# Designing a minibinder for a turtle C-type lectin-like protein

The target was a C-type lectin-like protein, or possibly one domain of it, from the softshell turtle Pelodiscus sinensis.

Target sequence: SGRKASGCRHGWMHYGDHCFRFFPQKVTWSAAEVQCQHHHPSAHLASILSERERDVVAHYLSMSTSYARVWIGLHNPNKDRTWVWTDGSLFRYDSWNPGEPNNRGGREFCVEVWAHTGKQSLKHTCSSKGAPSGPCVH

Starting minibinder, 81 residues: MKAKVVRVSITVSRDEDGVVSLKVRVEFDDGFYIEITAEIVGDDVSLLVDEEDYGEDESSEQIKAAFKILFKAARKYAKSQ

The site combined a target strand running from Trp12 to Tyr15, the neighbouring His10, Gly11 and Arg21, and a helical face from Arg52 to Met63. The binder laid its fourth strand along the target strand and its helix against that face. All structures and binding changes described here were predicted computationally, not observed in experiments.

## Round 1: D53N

The binder's loop residue Asp53 had no lasting contact with the target. With asparagine there, predicted binding was improved, and this became the best design so far.

Asn53 only grazed target Arg52, but binder Phe32, Leu48 and Glu51 gained packing against target Arg52, Ser6 and Tyr15, respectively. Removing the charge may have helped the loop settle, an indirect benefit.

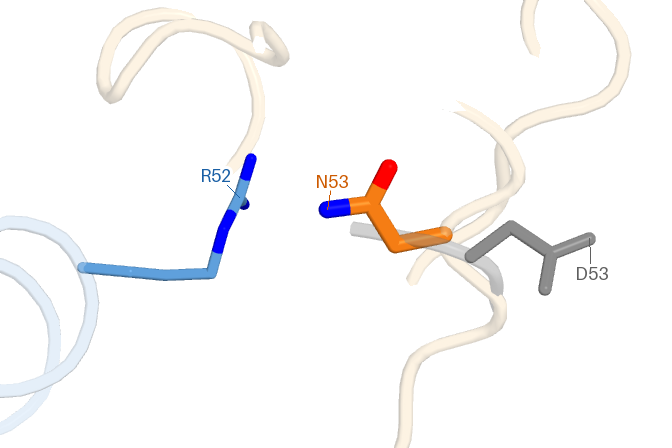
D53N near target Arg52, with the old side chain in gray, the new one in orange and target residues in blue. Throughout, dashed lines are the polar contacts of just the one model drawn; a bond that most other predictions lack is treated as absent in the text.

## Round 2: D44Y and E51W

Two binder acids became aromatic. Asp44, on the fourth strand, had touched target His10 and formed a salt bridge with Arg21. Glu51, in the following loop, had hydrogen-bonded to target Tyr15 and paired with Arg52.

The variant was far inferior by the score and was dropped. No reliable complex emerged, plausibly because neither ring could replace a carboxylate opposite arginine.

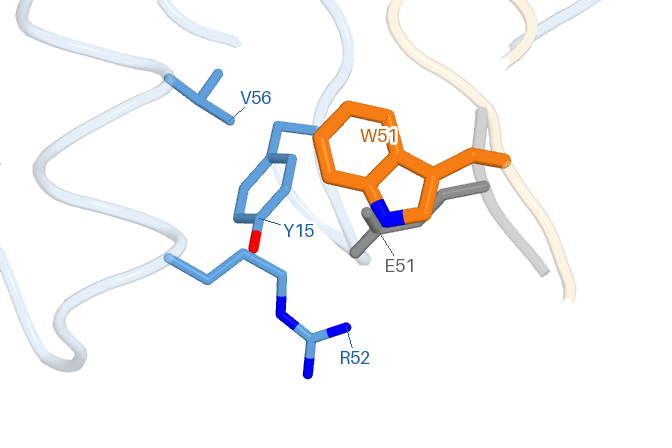
E51W with target Tyr15, Arg52 and Val56.

## Round 3: D50S

Binder Asp50, a loop residue, had only brushed target Lys4. Predicted binding was essentially unchanged with serine, and the edit was not kept.

Ser50 made no steady contact. Binder Ser59 gained packing on target Arg52, while binder Phe32 and Leu48 lost their recently gained contacts and Ser46 lost a hydrogen bond to target His10. These interactions seemed peripheral.

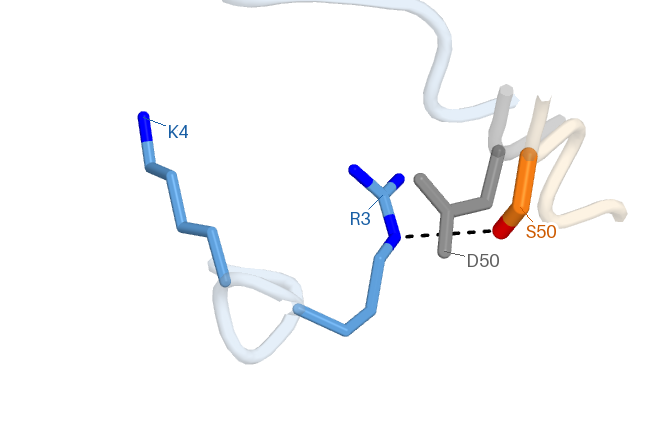
D50S beside target Arg3 and Lys4.

## Round 4: E58Y and S60Q

In the binder, loop residue Glu58 had rested on target Arg52, and helix residue Ser60 had hydrogen-bonded to target Asp55. Enlarging both gave a design predicted to bind much worse, so it was discarded.

Its placement was uncertain. Glutamine may have been too long for serine's close fit, though the tyrosine could also have been responsible.

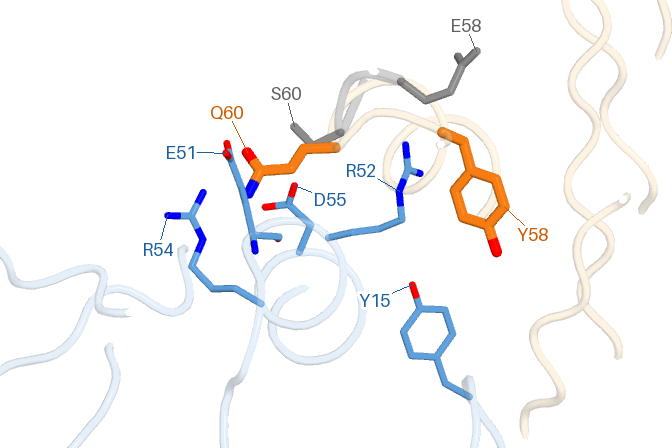
S60Q and E58Y near target Arg52 and Asp55, with the variant laid onto the earlier pose.

## Round 5: V45T, S46Q and E58Y

On the binder's fourth strand, Val45 had lightly touched target Gly11 and Trp12, while Ser46 hydrogen-bonded to target His10 and the Gly11 backbone. Binder Glu58 had lain against target Arg52.

Predicted binding fell sharply, and the edits were rejected. With no dependable pose, the cause remained open: glutamine might have crowded the strand pairing, but E58Y was again present.

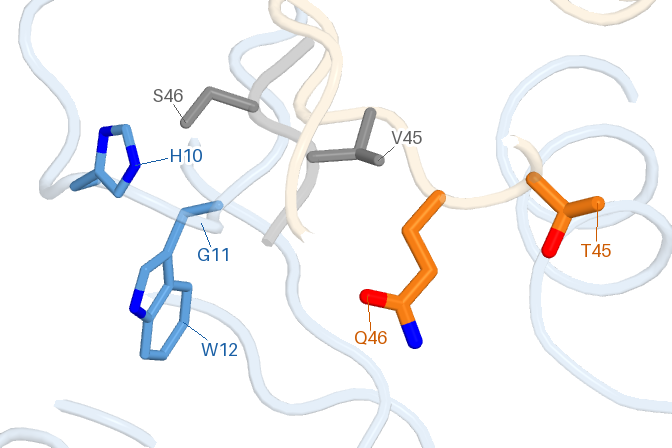
S46Q and V45T by target His10, Gly11 and Trp12, superimposed on the earlier pose.

## Round 6: S46G and F67M

These edits removed the hydroxyl of binder Ser46, the partner of target Gly11, and the ring of binder Phe67, which packed from the helix onto target Val56, His59 and Met63.

The result scored as far inferior and was set aside. The model could not dock it convincingly. Glycine probably loosened the strand, and flexible methionine may have filled the helical contact less well.

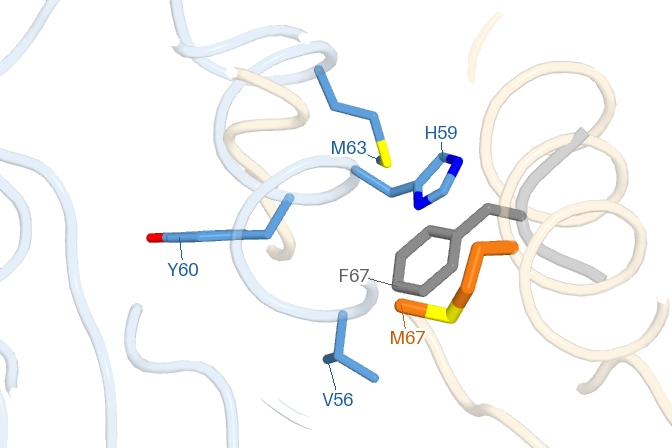
F67M facing target Val56, His59, Tyr60 and Met63, overlaid on the earlier pose.

## Round 7: Q62T and I63E

Both edits lay in the binder helix, where Gln62 had no steady partner and Ile63 packed on target Arg52 and Val56. Predicted binding was greatly reduced, and neither was retained.

No trustworthy arrangement was found. Despite the nearby arginine, placing a charge against the target's valine was probably costly, and threonine is also a poor helix former.

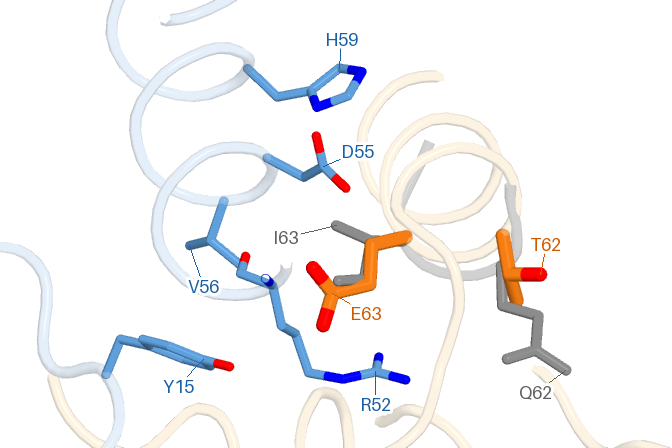
I63E and Q62T near target Arg52, Val56 and His59, shown on the earlier pose.

## Round 8: S46Q and L47A

Next to binder Ser46 and its bond to target Gly11, Leu47 had formed backbone hydrogen bonds with target Trp12 and His14 and packed on Met13 and Tyr60.

The pair was predicted to bind far worse and was abandoned, with no credible pose to inspect. Alanine could still offer the backbone bonds but little of the hydrophobic cover. That loss could not be separated from the effect of S46Q.

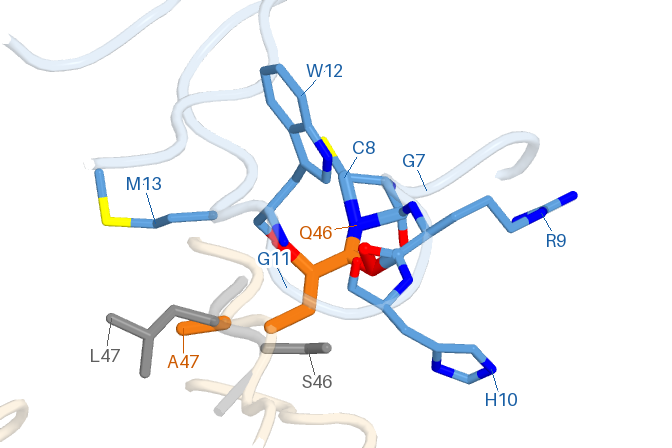
S46Q and L47A alongside the target stretch from Gly7 to Met13.

## Round 9: E39L and I63V

Binder Glu39, on the third strand, had just reached target His10, and binder Ile63 had leaned on target Arg52 and Val56. By the score this variant was far inferior, leaving the round 1 design in place.

The complex was not predicted with confidence. Valine may have left a gap or weakened the helix, but the old contacts did not readily explain so large a drop.

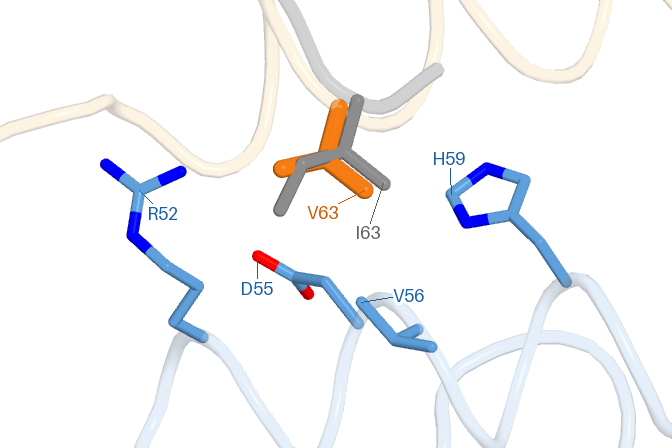
I63V opposite target Arg52, Asp55, Val56 and His59, placed on the earlier pose.

## Round 10: F32Q, D44F and K64Q

Binder Phe32, on the third strand, had packed on target Arg52. Binder Asp44 had paired with target Arg21, and binder Lys64 had rested on target His59.

A large reduction in predicted binding ruled out the combination. Its pose was unresolved. As in round 2, a ring had displaced the acid at 44, making that salt bridge a suspect, though not an isolated cause.

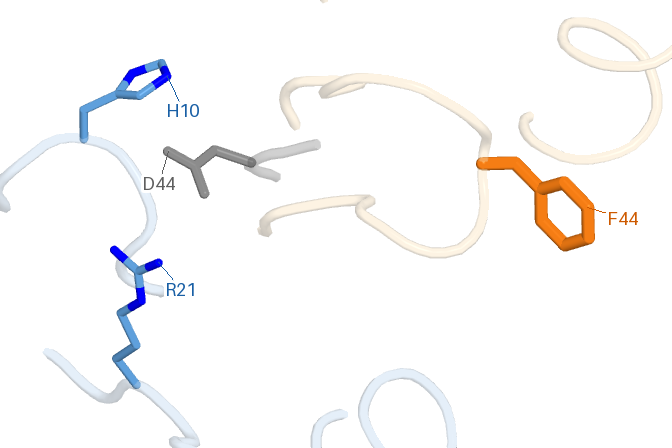
D44F near target His10 and Arg21, mapped onto the earlier pose.

## Round 11: L48A and E51S

Two binder side chains were shortened. Leu48, on the fourth strand, had covered target Lys4, Ala5, Ser6 and His14, while Glu51 engaged target Tyr15 and Arg52.

The design was predicted to bind much worse and went no further. It had no reliable binding position. Alanine presumably sacrificed packing, and serine lacked glutamate's reach and charge.

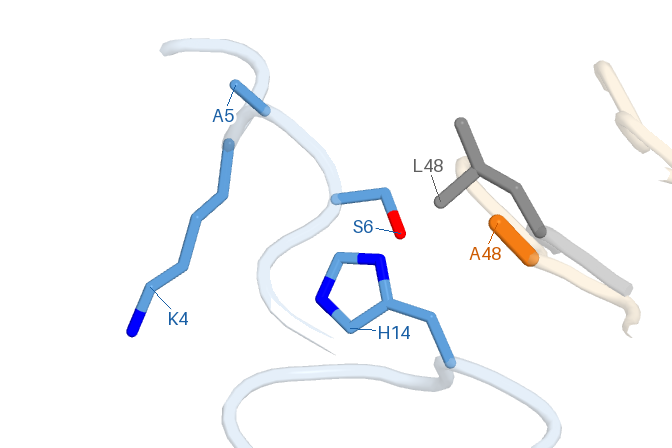
L48A with target Lys4, Ala5, Ser6 and His14.

## Round 12: V45E, E51L and S59D

Binder Val45 had skimmed target Gly11 and Trp12, Glu51 had bonded to target Tyr15 and Arg52, and the binder's loop residue Ser59 had no consistent contact.

Predicted binding was again strongly reduced, and the variant was dropped without a clear pose. Acids added elsewhere did not appear to compensate for losing Glu51. Aromatic, small polar and aliphatic replacements there had all fared badly, always alongside other edits.

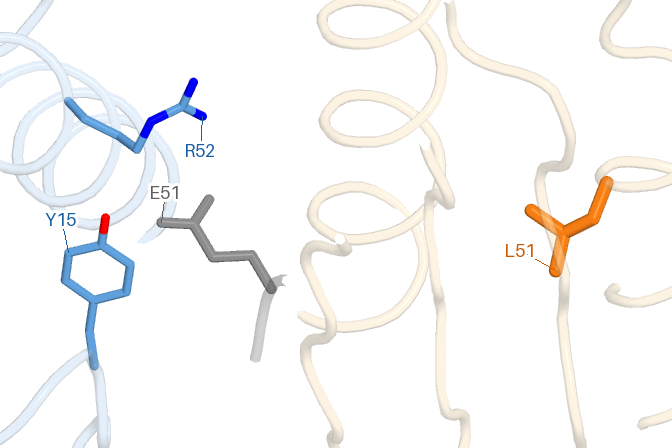
E51L by target Tyr15 and Arg52, with the variant set onto the earlier pose.

## Round 13: V41L and K64A

Binder Val41, on the third strand, had packed on target His10, and Lys64, in the helix, on target His59. This pair was superior by the score and became the best design so far.

Leu41 had no steady contact, and Ala64 only grazed the histidine, so new packing did not explain the gain. Alanine may have stabilized the helix or removed an unhelpful positive charge, but its share was unknown.

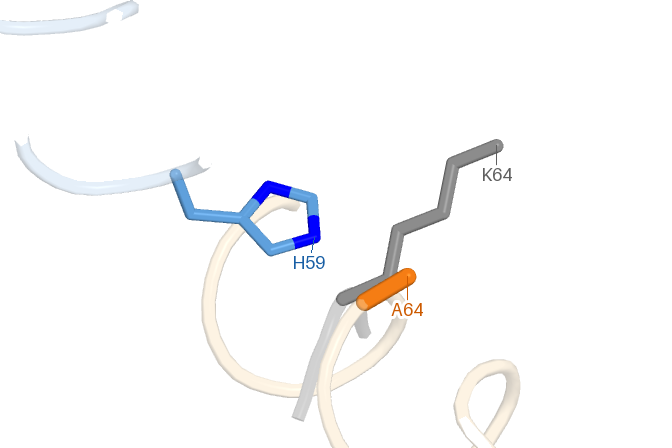
K64A next to target His59.

## Round 14: Y33L and D44E

Binder Tyr33, on the third strand, had no regular target contact, while Asp44 still formed its salt bridge with target Arg21. Predicted binding was greatly improved, and both edits were carried forward.

Glu44 kept the bridge and packed on target His10 and Gly11, and binder Tyr54 gained contact with target Arg52. Unlike the rings tried at 44, glutamate preserved the charge while adding reach, a likely advantage. Leu33 stayed off the interface but could have contributed through the fold.

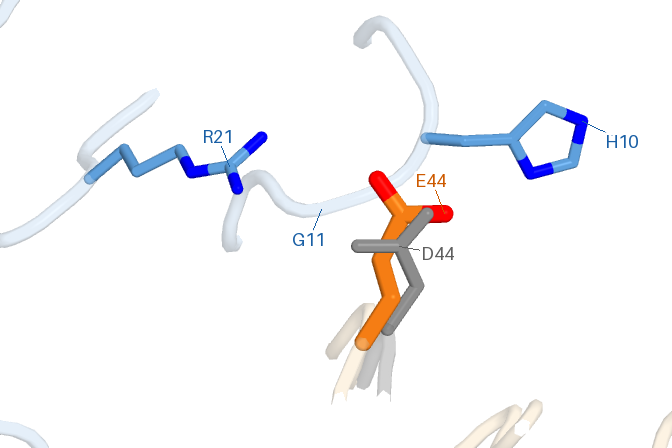
D44E with target His10, Gly11 and Arg21.

## Round 15: V49Q and F67Y

Binder Val49, on the fourth strand, had packed on target Met13, Tyr15 and Val56 and shared backbone hydrogen bonding with His14. Binder Phe67 had covered target Val56 and His59.

The variant was far inferior by the score and was not adopted. It docked differently, with Gln49 on target Lys26 and Tyr67 on target Ala31 and Val34. Added polar groups probably suited the original hydrophobic patch poorly.

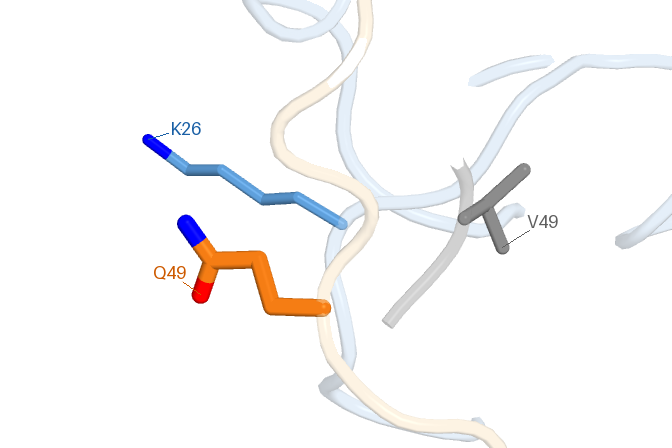
V49Q near target Lys26, with the old binder laid onto the new pose.

## Round 16: L48I, E58V and K76E

Binder Leu48 had packed on target Lys4 through Ser6 and on His14. Neither Glu58 in the binder's loop nor Lys76 in its helix now had a steady partner. Predicted binding was about the same, and the round 14 design stayed.

Ile48 retained only target Ser6 and His14, Val58 met target Arg52, and Glu76 made no lasting contact. Binder Glu39 gained a salt bridge with target Arg3, but Leu47 lost its backbone bond to target Trp12, and binder Tyr54 and Ser59 left Arg52. The gains and losses may have cancelled.

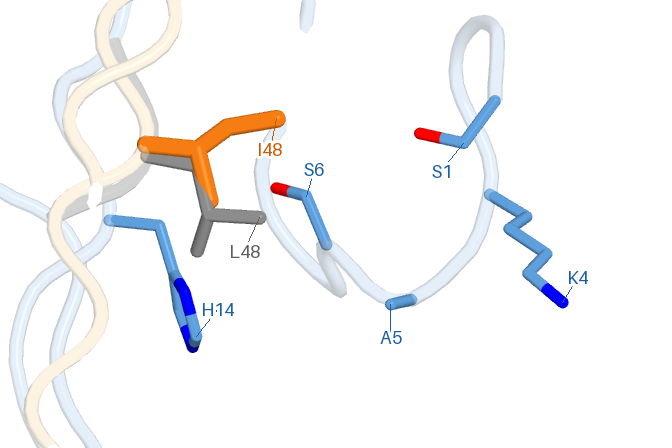
L48I near target Lys4, Ala5, Ser6 and His14.

## Round 17: Y54W, E58V and A78L

The binder's loop residue Tyr54 had hydrogen-bonded to and packed on target Arg52. Binder Glu58 and helix residue Ala78 had no stable contacts. The combination was predicted to bind better and became the best design so far.

The pose shifted: Trp54 packed on target Val56, the Val58 backbone hydrogen-bonded to target Arg52, and Leu78 stayed clear. Binder Leu41, Glu51 and Ser60 gained contacts with target His10, Arg52 and His59, respectively, while binder Leu48, Val49 and Ser59 lost some packing. Tryptophan may have covered the valine better than Val49 had, although no edit was isolated.

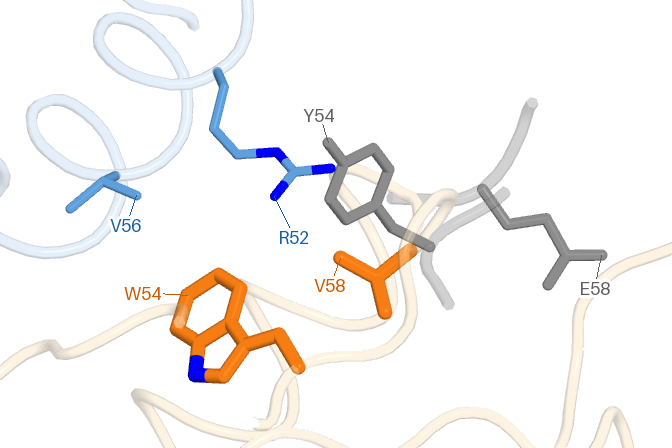
Y54W and E58V with target Arg52 and Val56, the old binder laid onto the new pose.

## Round 18: D15S, S46E and S60Y

Binder Asp15, on the first strand, had no persistent contact. Binder Ser46 had hydrogen-bonded to the target Gly11 backbone, and Ser60 to target Asp55 and His59.

Predicted binding was much reduced, and the edits were discarded. No pose was convincing. Both serines had probably suited tight polar sites that larger side chains could not fit.

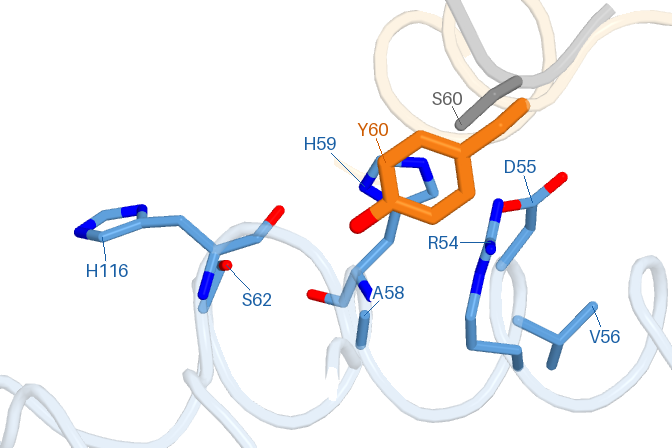
S60Y near target Asp55 and His59, overlaid on the earlier pose.

## The resulting design and what the target wants

The round 17 design was the best overall, carrying Y33L, V41L, D44E, D53N, Y54W, E58V, K64A and A78L. It was predicted to bind far better than the start, with a confidently modelled interface.

Final sequence: MKAKVVRVSITVSRDEDGVVSLKVRVEFDDGFLIEITAEILGDEVSLLVDEENWGEDVSSEQIAAAFKILFKAARKYLKSQ

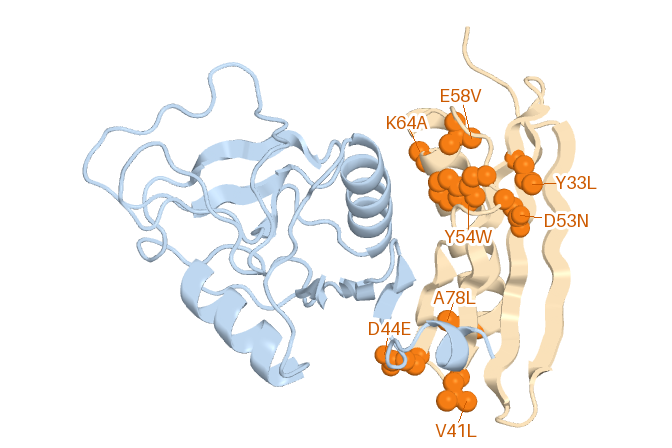
The final complex, with the target pale blue, the binder pale orange and side chains that differ from the start as orange spheres.

The predictions favored a binder strand paired with target Trp12 and His14, with binder Leu47 and Val49 covering target Met13, Tyr15 and Tyr60. Binder position 48 suited leucine or isoleucine against target His14. Acids flanked this core: binder Glu44 for target Arg21, and binder Glu51 for target Tyr15 and Arg52.

Against the target helix, the favored binder had hydrophobic Trp54, Ile63, Phe67 and Phe71 covering the face from Arg52 to Met63, with a small alanine at 64. Serine was preferred at binder positions 46 and 60, for short hydrogen bonds to target Gly11 and to Asp55 and His59.

The predictions argued against removing either acid, replacing either serine, shrinking Leu47, Leu48 or Ile63, replacing Phe67, or making binder positions 49 and 63 polar. Because those losses all came from combined edits, each warning about a single position remained an inference.